# Fitting a nanobody to a peptidyl-tRNA hydrolase

How do you hold on to a surface that mixes grease, charge and bare backbone? This site on an AcVLRF1 family peptidyl-tRNA hydrolase sets loops rich in proline and glycine beside a helix bearing leucines, an aspartate and an arginine. Covering nonpolar atoms is favorable, but polar groups buried along with them need partners to replace water.

The target, possibly one domain of the protein: MTTGSSEPSPSLESGGSSGSSGSAGSSGSAGGVAKAVHIPPERLARWLDNFATRHGETTYDAQPAVVTVHAADGAIARIDVPFGPLEDLSREGLIAHVLTDRRLGILLVRRGGYGAGVFHGLKLIDSKVGSRHVQGKTKAGGWSQQRFARRREGQARVAFEAAAEAAVRILLPHARQLDALICGGDRTAVDGVLLDPRLKAFPPLVQGPFLAVPDPRQKVLEQAGLEARALRIDLTEPS

The starting nanobody (VHH): QVQLVESGGGLVQPGRSLRLSCAASGYIFSVNTMAWYRQAPGKQRELVASIKSDGSTIYADSVKGRFTISRDNGKNTVYLQMNSLKPEDTAVYYCNVGYNYYWGQGTQVTVSS

Modelled complex:
């Protein structure tokens, strides 16, 4: 009996592409188990060698946005190409591409805070974070709804303006040298900031994934810089 | 706020054509790259075609000459014209913006006799 298909249904992993609906993440897949790993770009070559050692001889389907590695035992590694498109469509091209030392902008915006940063490789060049406690929806009904709504709206507007000011000060001086802008936090808040006319150079630079982050503090911004460089690899083991 | 809605899928016979549409909302679509991906049962998602804001395009080898991606920035819509359809084209087709920044929910294309 031949079970010629060793390619289980890959599930759409929403964790790395995050933020919108979580609708597709857990659909029941038949066949093998898919999982995601995140690795720093400096580990990719060794990771690929280990994959081949574990699963057998590999072949590469390299496309500008995705490289898929097929192993002899039926295992599959799907690698999202960060900072695409990939121009040299090969294993060696992918490795060189992810090791390129890039200047990245980071913009993190939530209702309660914001962060903007510029990284060159691992080095933080400049940054600004600000945090502001914004009250959530009240559980107690003692406040005038109109006055409370105005207060919340005013606090949110101030946070967007402060975030836009930080983006202007931190990101705009580097706009011609940025390779990409990686965003995170609350999608609606980030979208609001990026609509600022002073920031019109940045929407063309935006690339995924959208980062899921807590309220930005300096350490959150620094971790986002590392996460922005990491590769997501979706693994499908043979069944 | 930002949404991608695919349409135009369906059941067709081999050799026929379909046109997929992806209606997009939000500020990013006229200035960023849009793409179509597909995922067949039991397979990983793969790139079908992409189109940059300047109109330049990339196609997977398996669809070159049969499929055409295009965009209408005035309508914030990207299209995939699929000609000479084969059973191997059977998949859910997904719209994407910004190299995995936003994804649509997908539309089913089934090619069978």
């Amino acid at each position: 009996m031949t079970t010629g298909s060793s390619e289980p249904s890959p599930s759409l992993e929403s964790g790395g592409s995050s933020g919108s609906s979580g609708s597709a993440g857990s659909s029941g897949s038949a066949g093998g188990v898919a999982k995601a790993v995140h690795i720093p770009p400096e580990r990719l070559a060794r990771w690929l060698d280990n994959f081949a050692t574990r699963h057998g001889e590999t072949t590469y389907d390299a496309q500008p946005a995705v490289v898929t590695v097929h192993a002899a035992d039926g295992a599959i590694a799907r690698i999202d190409v960060p900072f695409g498109p990939l121009e040299d469509l090969s294993r060696e091209g992918l490795i060189a591409h992810v090791l390129t030392d890039r200047r990245l902008g980071i913009l993190l915006v939530r209702r309660g805070g914001y962060g903007a940063g510029v990284f060159h490789g691992l080095k933080l060049i400049d940054s600004k974070v600000g945090s502001r406690h914004v009250q959530g929806k009240t559980k107690a009904g003692g406040w005038s709804q109109q006055r409370f709504a105005r207060r919340r709206e005013g606090q949110a507007r101030v946070a967007f303006e402060a975030a836009a000011e930080a983006a202007v000060r931190i990101l705009l001086p580097h706009a011609r040298q940025l390779d990409a802008l990686i965003c995170g936090g609350d999608r609606t808040a980030v979208d609001g900031v990026l609509l600022d006319p002073r920031l019109k150079a940045f929407p063309p630079l935006v690339q995924g994934p959208f980062l899921a982050v807590p309220d930005p503090r300096q350490k959150v911004l620094e971790q986002a810089g590392l996460e922005a460089r990491a590769l997501r690899i979706d693994l499908t083991e043979p069944s | 706020q930002v949404q991608l809605v695919e349409s135009g899928g369906g059941l067709v016979q081999p050799g026929r054509s379909l046109r997929l549409s992806c209606a997009a909302s939000g500020y990013i679509f006229s200035v960023n790259t849009m793409a179509w991906y597909r995922q067949a049962p039991g397979k990983q998602r793969e790139l079908v075609a992409s189109i940059k804001s300047d109109g330049s395009t990339i196609y997977a080898d398996s669809v070159k000459g049969r499929f055409t991606i295009s965009r209408d920035n005035g309508k914030n819509t990207v299209y995939l014209q699929m000609n000479s359809l084969k059973p191997e084209d059977t998949a859910v087709y997904y719209c994407n913006v910004g190299y995995n920044y936003y994804w649509g929910q997908g539309t089913q294309v089934t090619v069978s006799s």

All structures and binding effects here are computed rather than measured, and may be mistaken. Numbering runs sequentially along each chain and follows no antibody scheme. Each round makes a substitution in the best binder so far, the parent sequence.

## 1. p.Val31Ile

For p.Val31Ile vs. the parent sequence, the prediction is weaker binding. Val31, in the binder's CDR1 loop, rests against target Pro203 and Pro204. With isoleucine, no reliable bound arrangement emerges, perhaps because the extra carbon does not fit. Valine stays.

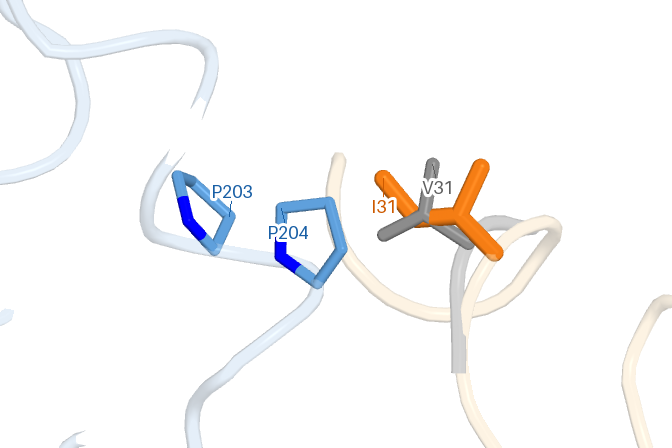
Binder p.Val31Ile beside target Pro203 and Pro204, with the old side chain gray, the new one orange and target residues blue. These views use one predicted model apiece and draw its polar contacts as dashes; only those that persist from model to model count as bonds in the text.

## 2. p.Thr33Tyr

With p.Thr33Tyr, this binder is predicted to grip the target better. Neither residue at this CDR1 position keeps a consistent target contact, so the benefit looks indirect. The binder shifts: its Phe29 gains target Asp191, Leu194 and Leu195, while its Tyr27 leaves Pro203 and its Val31 leaves both prolines. Tyr33 is carried forward.

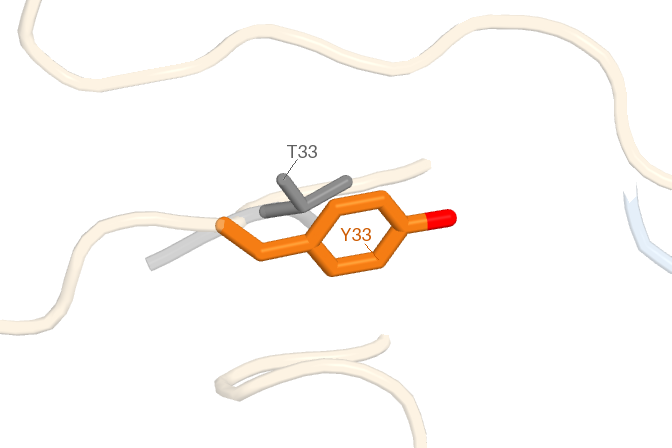
Binder p.Thr33Tyr, with no target residue close enough to draw.

## 3. p.Ser30Val

Versus the parent sequence, p.Ser30Val is expected to bind better. Both side chains only graze target Pro203 and Pro204, and although the binder moves, the contacts do not explain the gain. Val30 joins the parent sequence.

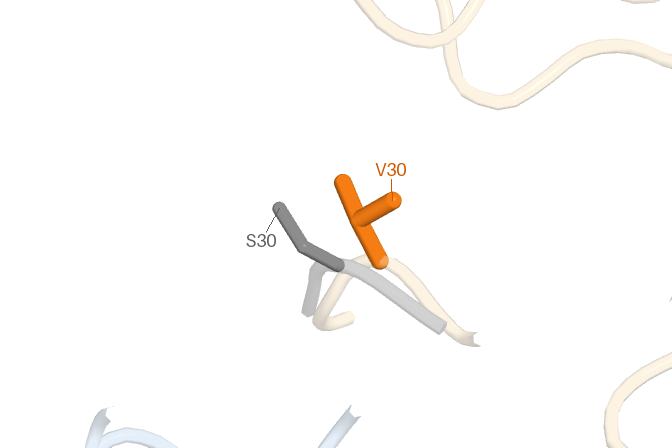
Binder p.Ser30Val, with no target residue within drawing range.

## 4. p.Tyr99Glu

For p.Tyr99Glu vs. the parent sequence, modelled binding is far weaker. In the binder's CDR3, Tyr99 lies against target Phe83 and Gly84 and hydrogen-bonds to the backbone of Val81 and Gly84. Glutamate keeps a backbone-to-backbone bond with target Gly208 but trades that loop for Gln207, plausibly because a carboxylate offers neither a ring nor a hydrogen-bond donor. Binder Tyr37 and Ile58 also lose contacts, though framework Gln44 gains hydrogen bonds. Tyrosine stays.

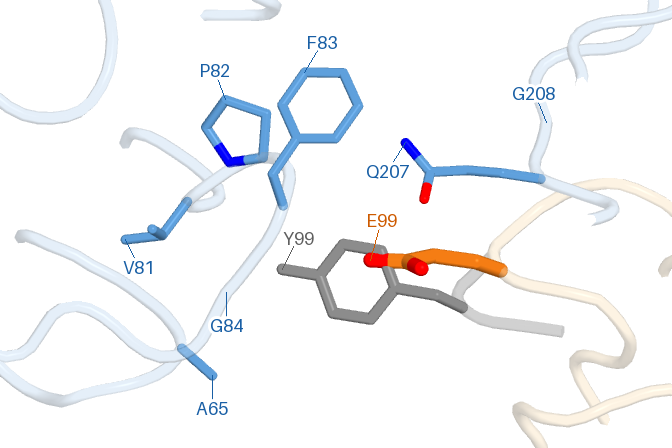
Binder p.Tyr99Glu with target Val81, Phe83, Gly84, Gln207 and Gly208.

## 5. p.Phe29Ile

With p.Phe29Ile, the predicted grip is about the same. Binder Phe29 covers target Asp191, Leu194, Leu195 and Pro203. After a shift, isoleucine reaches all of these plus Val206, suggesting that another nonpolar side chain can serve in this background. The parent sequence keeps Phe29.

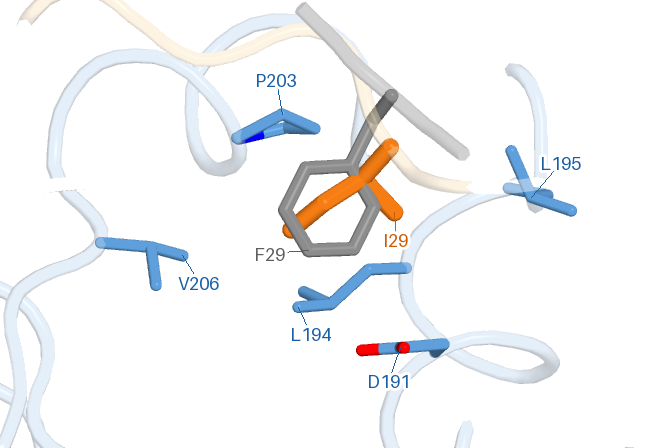
Binder p.Phe29Ile with target Asp191, Leu194, Leu195, Pro203 and Val206.

## 6. p.Phe29Tyr

Versus the parent sequence, p.Phe29Tyr is computed to bind about equally well. Tyrosine retains only target Pro203, and binder Gln44 and Tyr101 lose their respective hydrogen bonds to target Arg78 and Asp191. These losses leave the even result unexplained. Phe29 remains.

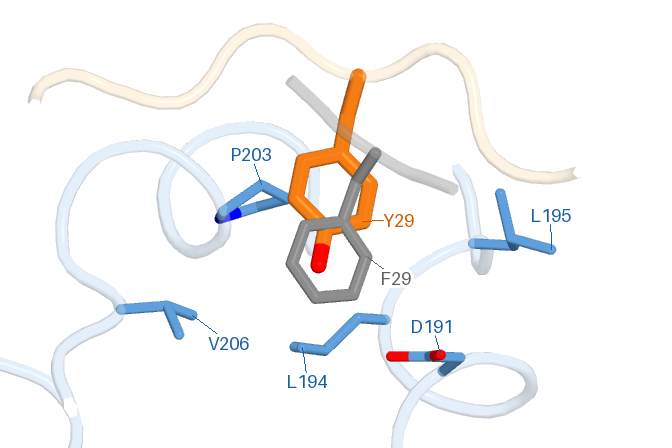
Binder p.Phe29Tyr with target Asp191, Leu194, Leu195, Pro203 and Val206.

## 7. p.Ile28Leu

For p.Ile28Leu vs. the parent sequence, predicted binding is stronger. Binder Ile28 brushes target Leu195, whereas leucine brushes Asp191 as the binder resettles. Moving the side chain's branch point may change how CDR1 sits, but such faint contacts cannot establish a cause. Leu28 is carried forward.

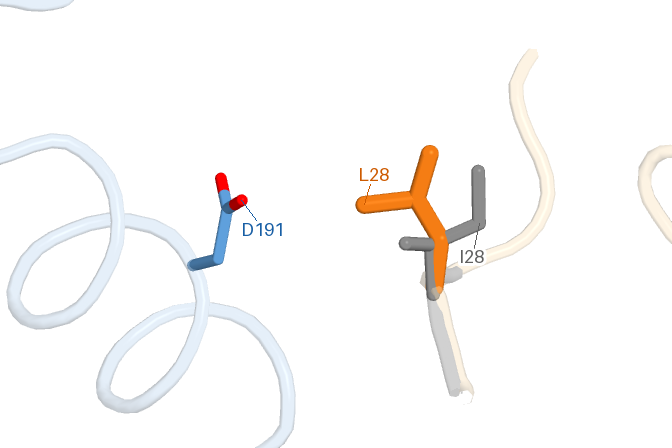
Binder p.Ile28Leu near target Asp191.

## 8. p.Tyr99Arg

With p.Tyr99Arg, this binder is expected to grip the target worse. Like glutamate, arginine keeps the backbone bond to target Gly208 but leaves Val81, Phe83 and Gly84 for Gln207. Since both charges lose ground, the likelier problem is the loss of tyrosine's fit against the loop. The parent sequence is unchanged.

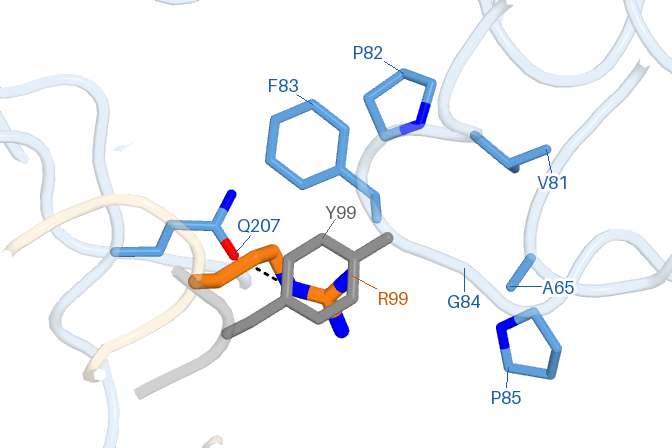
Binder p.Tyr99Arg with target Val81, Phe83, Gly84 and Gln207.

## 9. p.Tyr101Arg

Versus the parent sequence, p.Tyr101Arg is predicted to bind far worse. Tyr101 in CDR3 nestles against target Cys183, Val206, Gln207 and Phe210, hydrogen-bonds to Asp191, and bonds through its backbone to Arg187. The arginine variant cannot be placed with confidence. A flexible, charged chain is probably a poor replacement for a ring in these partly nonpolar surroundings, so Tyr101 stays.

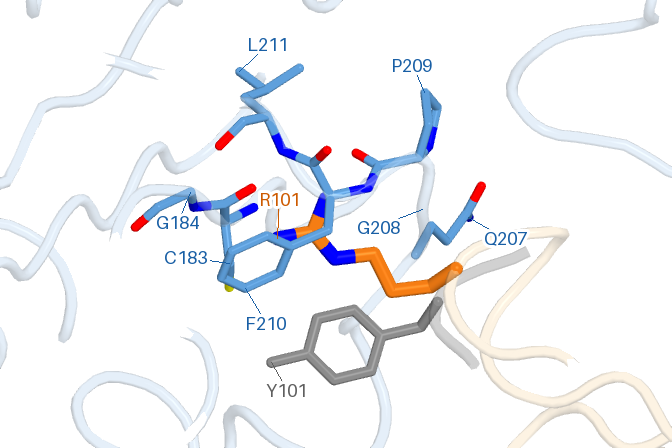
Binder p.Tyr101Arg laid onto the earlier design's pose, with target Cys183, Gln207 and Phe210.

## 10. p.Lys52Val

For p.Lys52Val vs. the parent sequence, computed binding is far weaker. Lys52 in CDR2 leans on target Pro85. Valine makes no lasting contact, and binder Phe29 slips off target Leu195. Lysine's long hydrocarbon stem can serve as a packing surface, and valine may be too short to replace it. Lysine is retained.

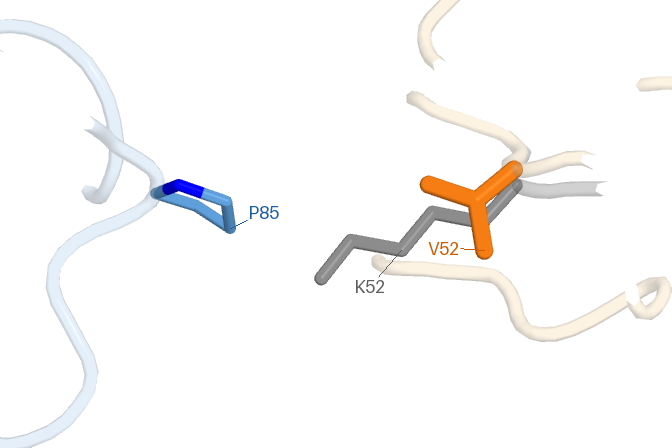
Binder p.Lys52Val beside target Pro85.

## 11. p.Phe29Ile

With p.Phe29Ile, now alongside Leu28, the modelled grip is far worse. Phenylalanine spans target Asp191, Leu194, Leu195, Pro203 and Val206, while isoleucine reaches only Pro203. The same substitution was neutral in round 5, and the parent sequences differ only at position 28, so these neighbors appear to be coupled. Phe29 stays.

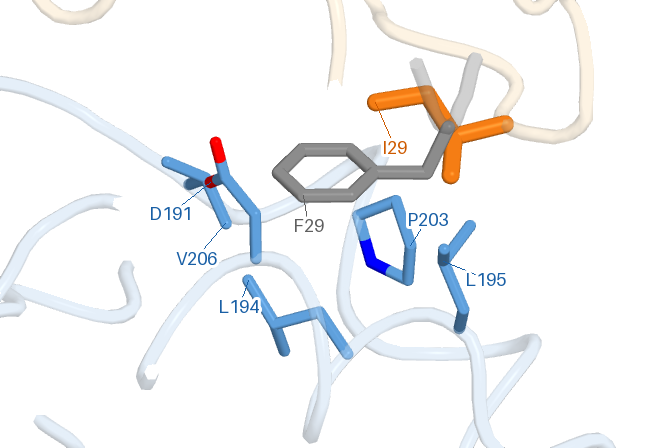
Binder p.Phe29Ile in the Leu28 background, with target Asp191, Leu194, Leu195, Pro203 and Val206.

## 12. p.Phe29Glu

Versus the parent sequence, p.Phe29Glu is expected to bind worse. Glutamate abandons the largely nonpolar patch for a salt bridge with target Lys200. The binder shifts, and its Gly98 loses a backbone bond to target Gly208. The new charge pair may offset part of the cost, but the substitution is dropped.

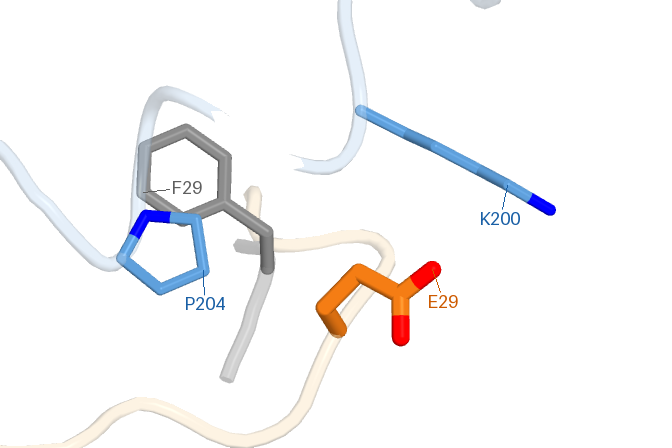
Binder p.Phe29Glu with target Lys200 and Pro204, the old binder laid onto the new pose.

## 13. p.Tyr99Leu

For p.Tyr99Leu vs. the parent sequence, the prediction is far weaker binding. Leucine still touches target Phe83 and Gly84, keeps the Gly208 bond and adds Gln207, but loses the hydrogen bond to Val81's backbone. Binder Phe29 also loses target Leu195. Nonpolar bulk alone seems insufficient, and tyrosine remains.

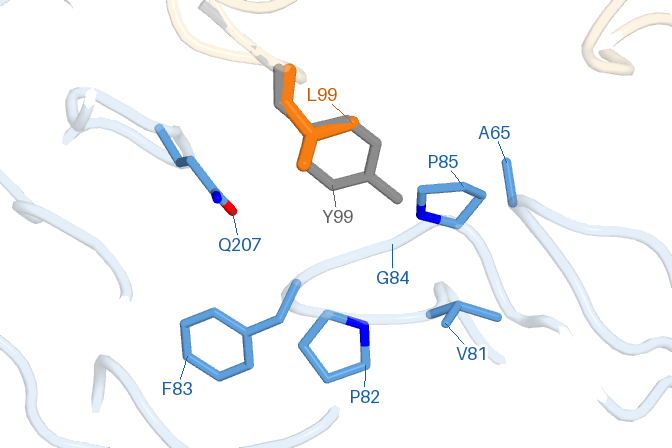
Binder p.Tyr99Leu with target Val81, Phe83, Gly84 and Gln207.

## 14. p.Tyr99Gly

With p.Tyr99Gly, this binder is predicted to grip the target far worse. No dependable complex emerges. Glycine removes the side chain that met target Val81, Phe83 and Gly84, and it may also loosen CDR3. Tyr99 is kept.

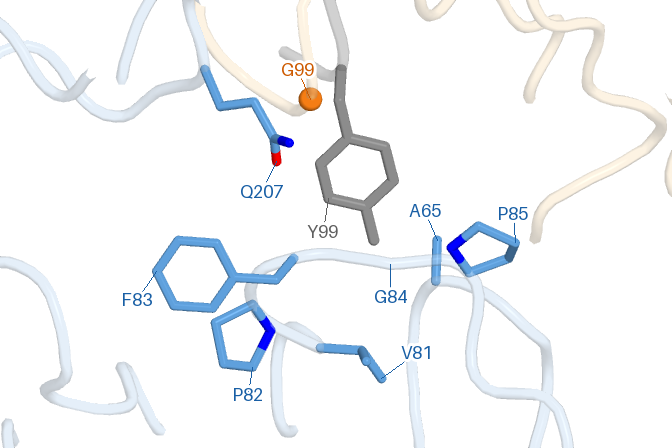
Binder p.Tyr99Gly with target Val81, Phe83, Gly84 and Gln207.

## What this target wants

The best design is p.Ile28Leu + p.Ser30Val + p.Thr33Tyr. It has a confidently modelled interface and is predicted to bind far better than the starting nanobody.

Its sequence: QVQLVESGGGLVQPGRSLRLSCAASGYLFVVNYMAWYRQAPGKQRELVASIKSDGSTIYADSVKGRFTISRDNGKNTVYLQMNSLKPEDTAVYYCNVGYNYYWGQGTQVTVSS

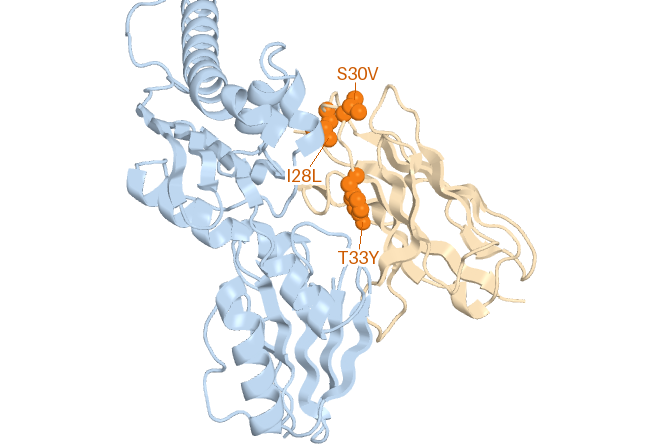
The final complex, with the target pale blue, the binder pale orange and side chains that differ from the start as orange spheres.

The predictions favor aromatic anchors on the binder. Phe29 covers the target's patch around Leu194, Leu195 and Pro203. Tyr99 and Tyr101 each combine packing with a hydrogen bond, to the target's Val81 backbone and to Asp191 respectively. Around them, binder Gly98 and Tyr99 pair backbones with target Gly208, and the long side chain of binder Lys52 reaches target Pro85.

They also favor Leu28, Val30 and Tyr33 in CDR1, which make little or no target contact and may help by positioning their neighbors. They disfavor charge at the anchors, leucine or glycine at binder position 99, valine at 52 and, at least in the starting design, isoleucine at 31. Once Leu28 is present they disfavor isoleucine at 29 too, so a substitution that looks harmless deserves another check when its neighbor changes.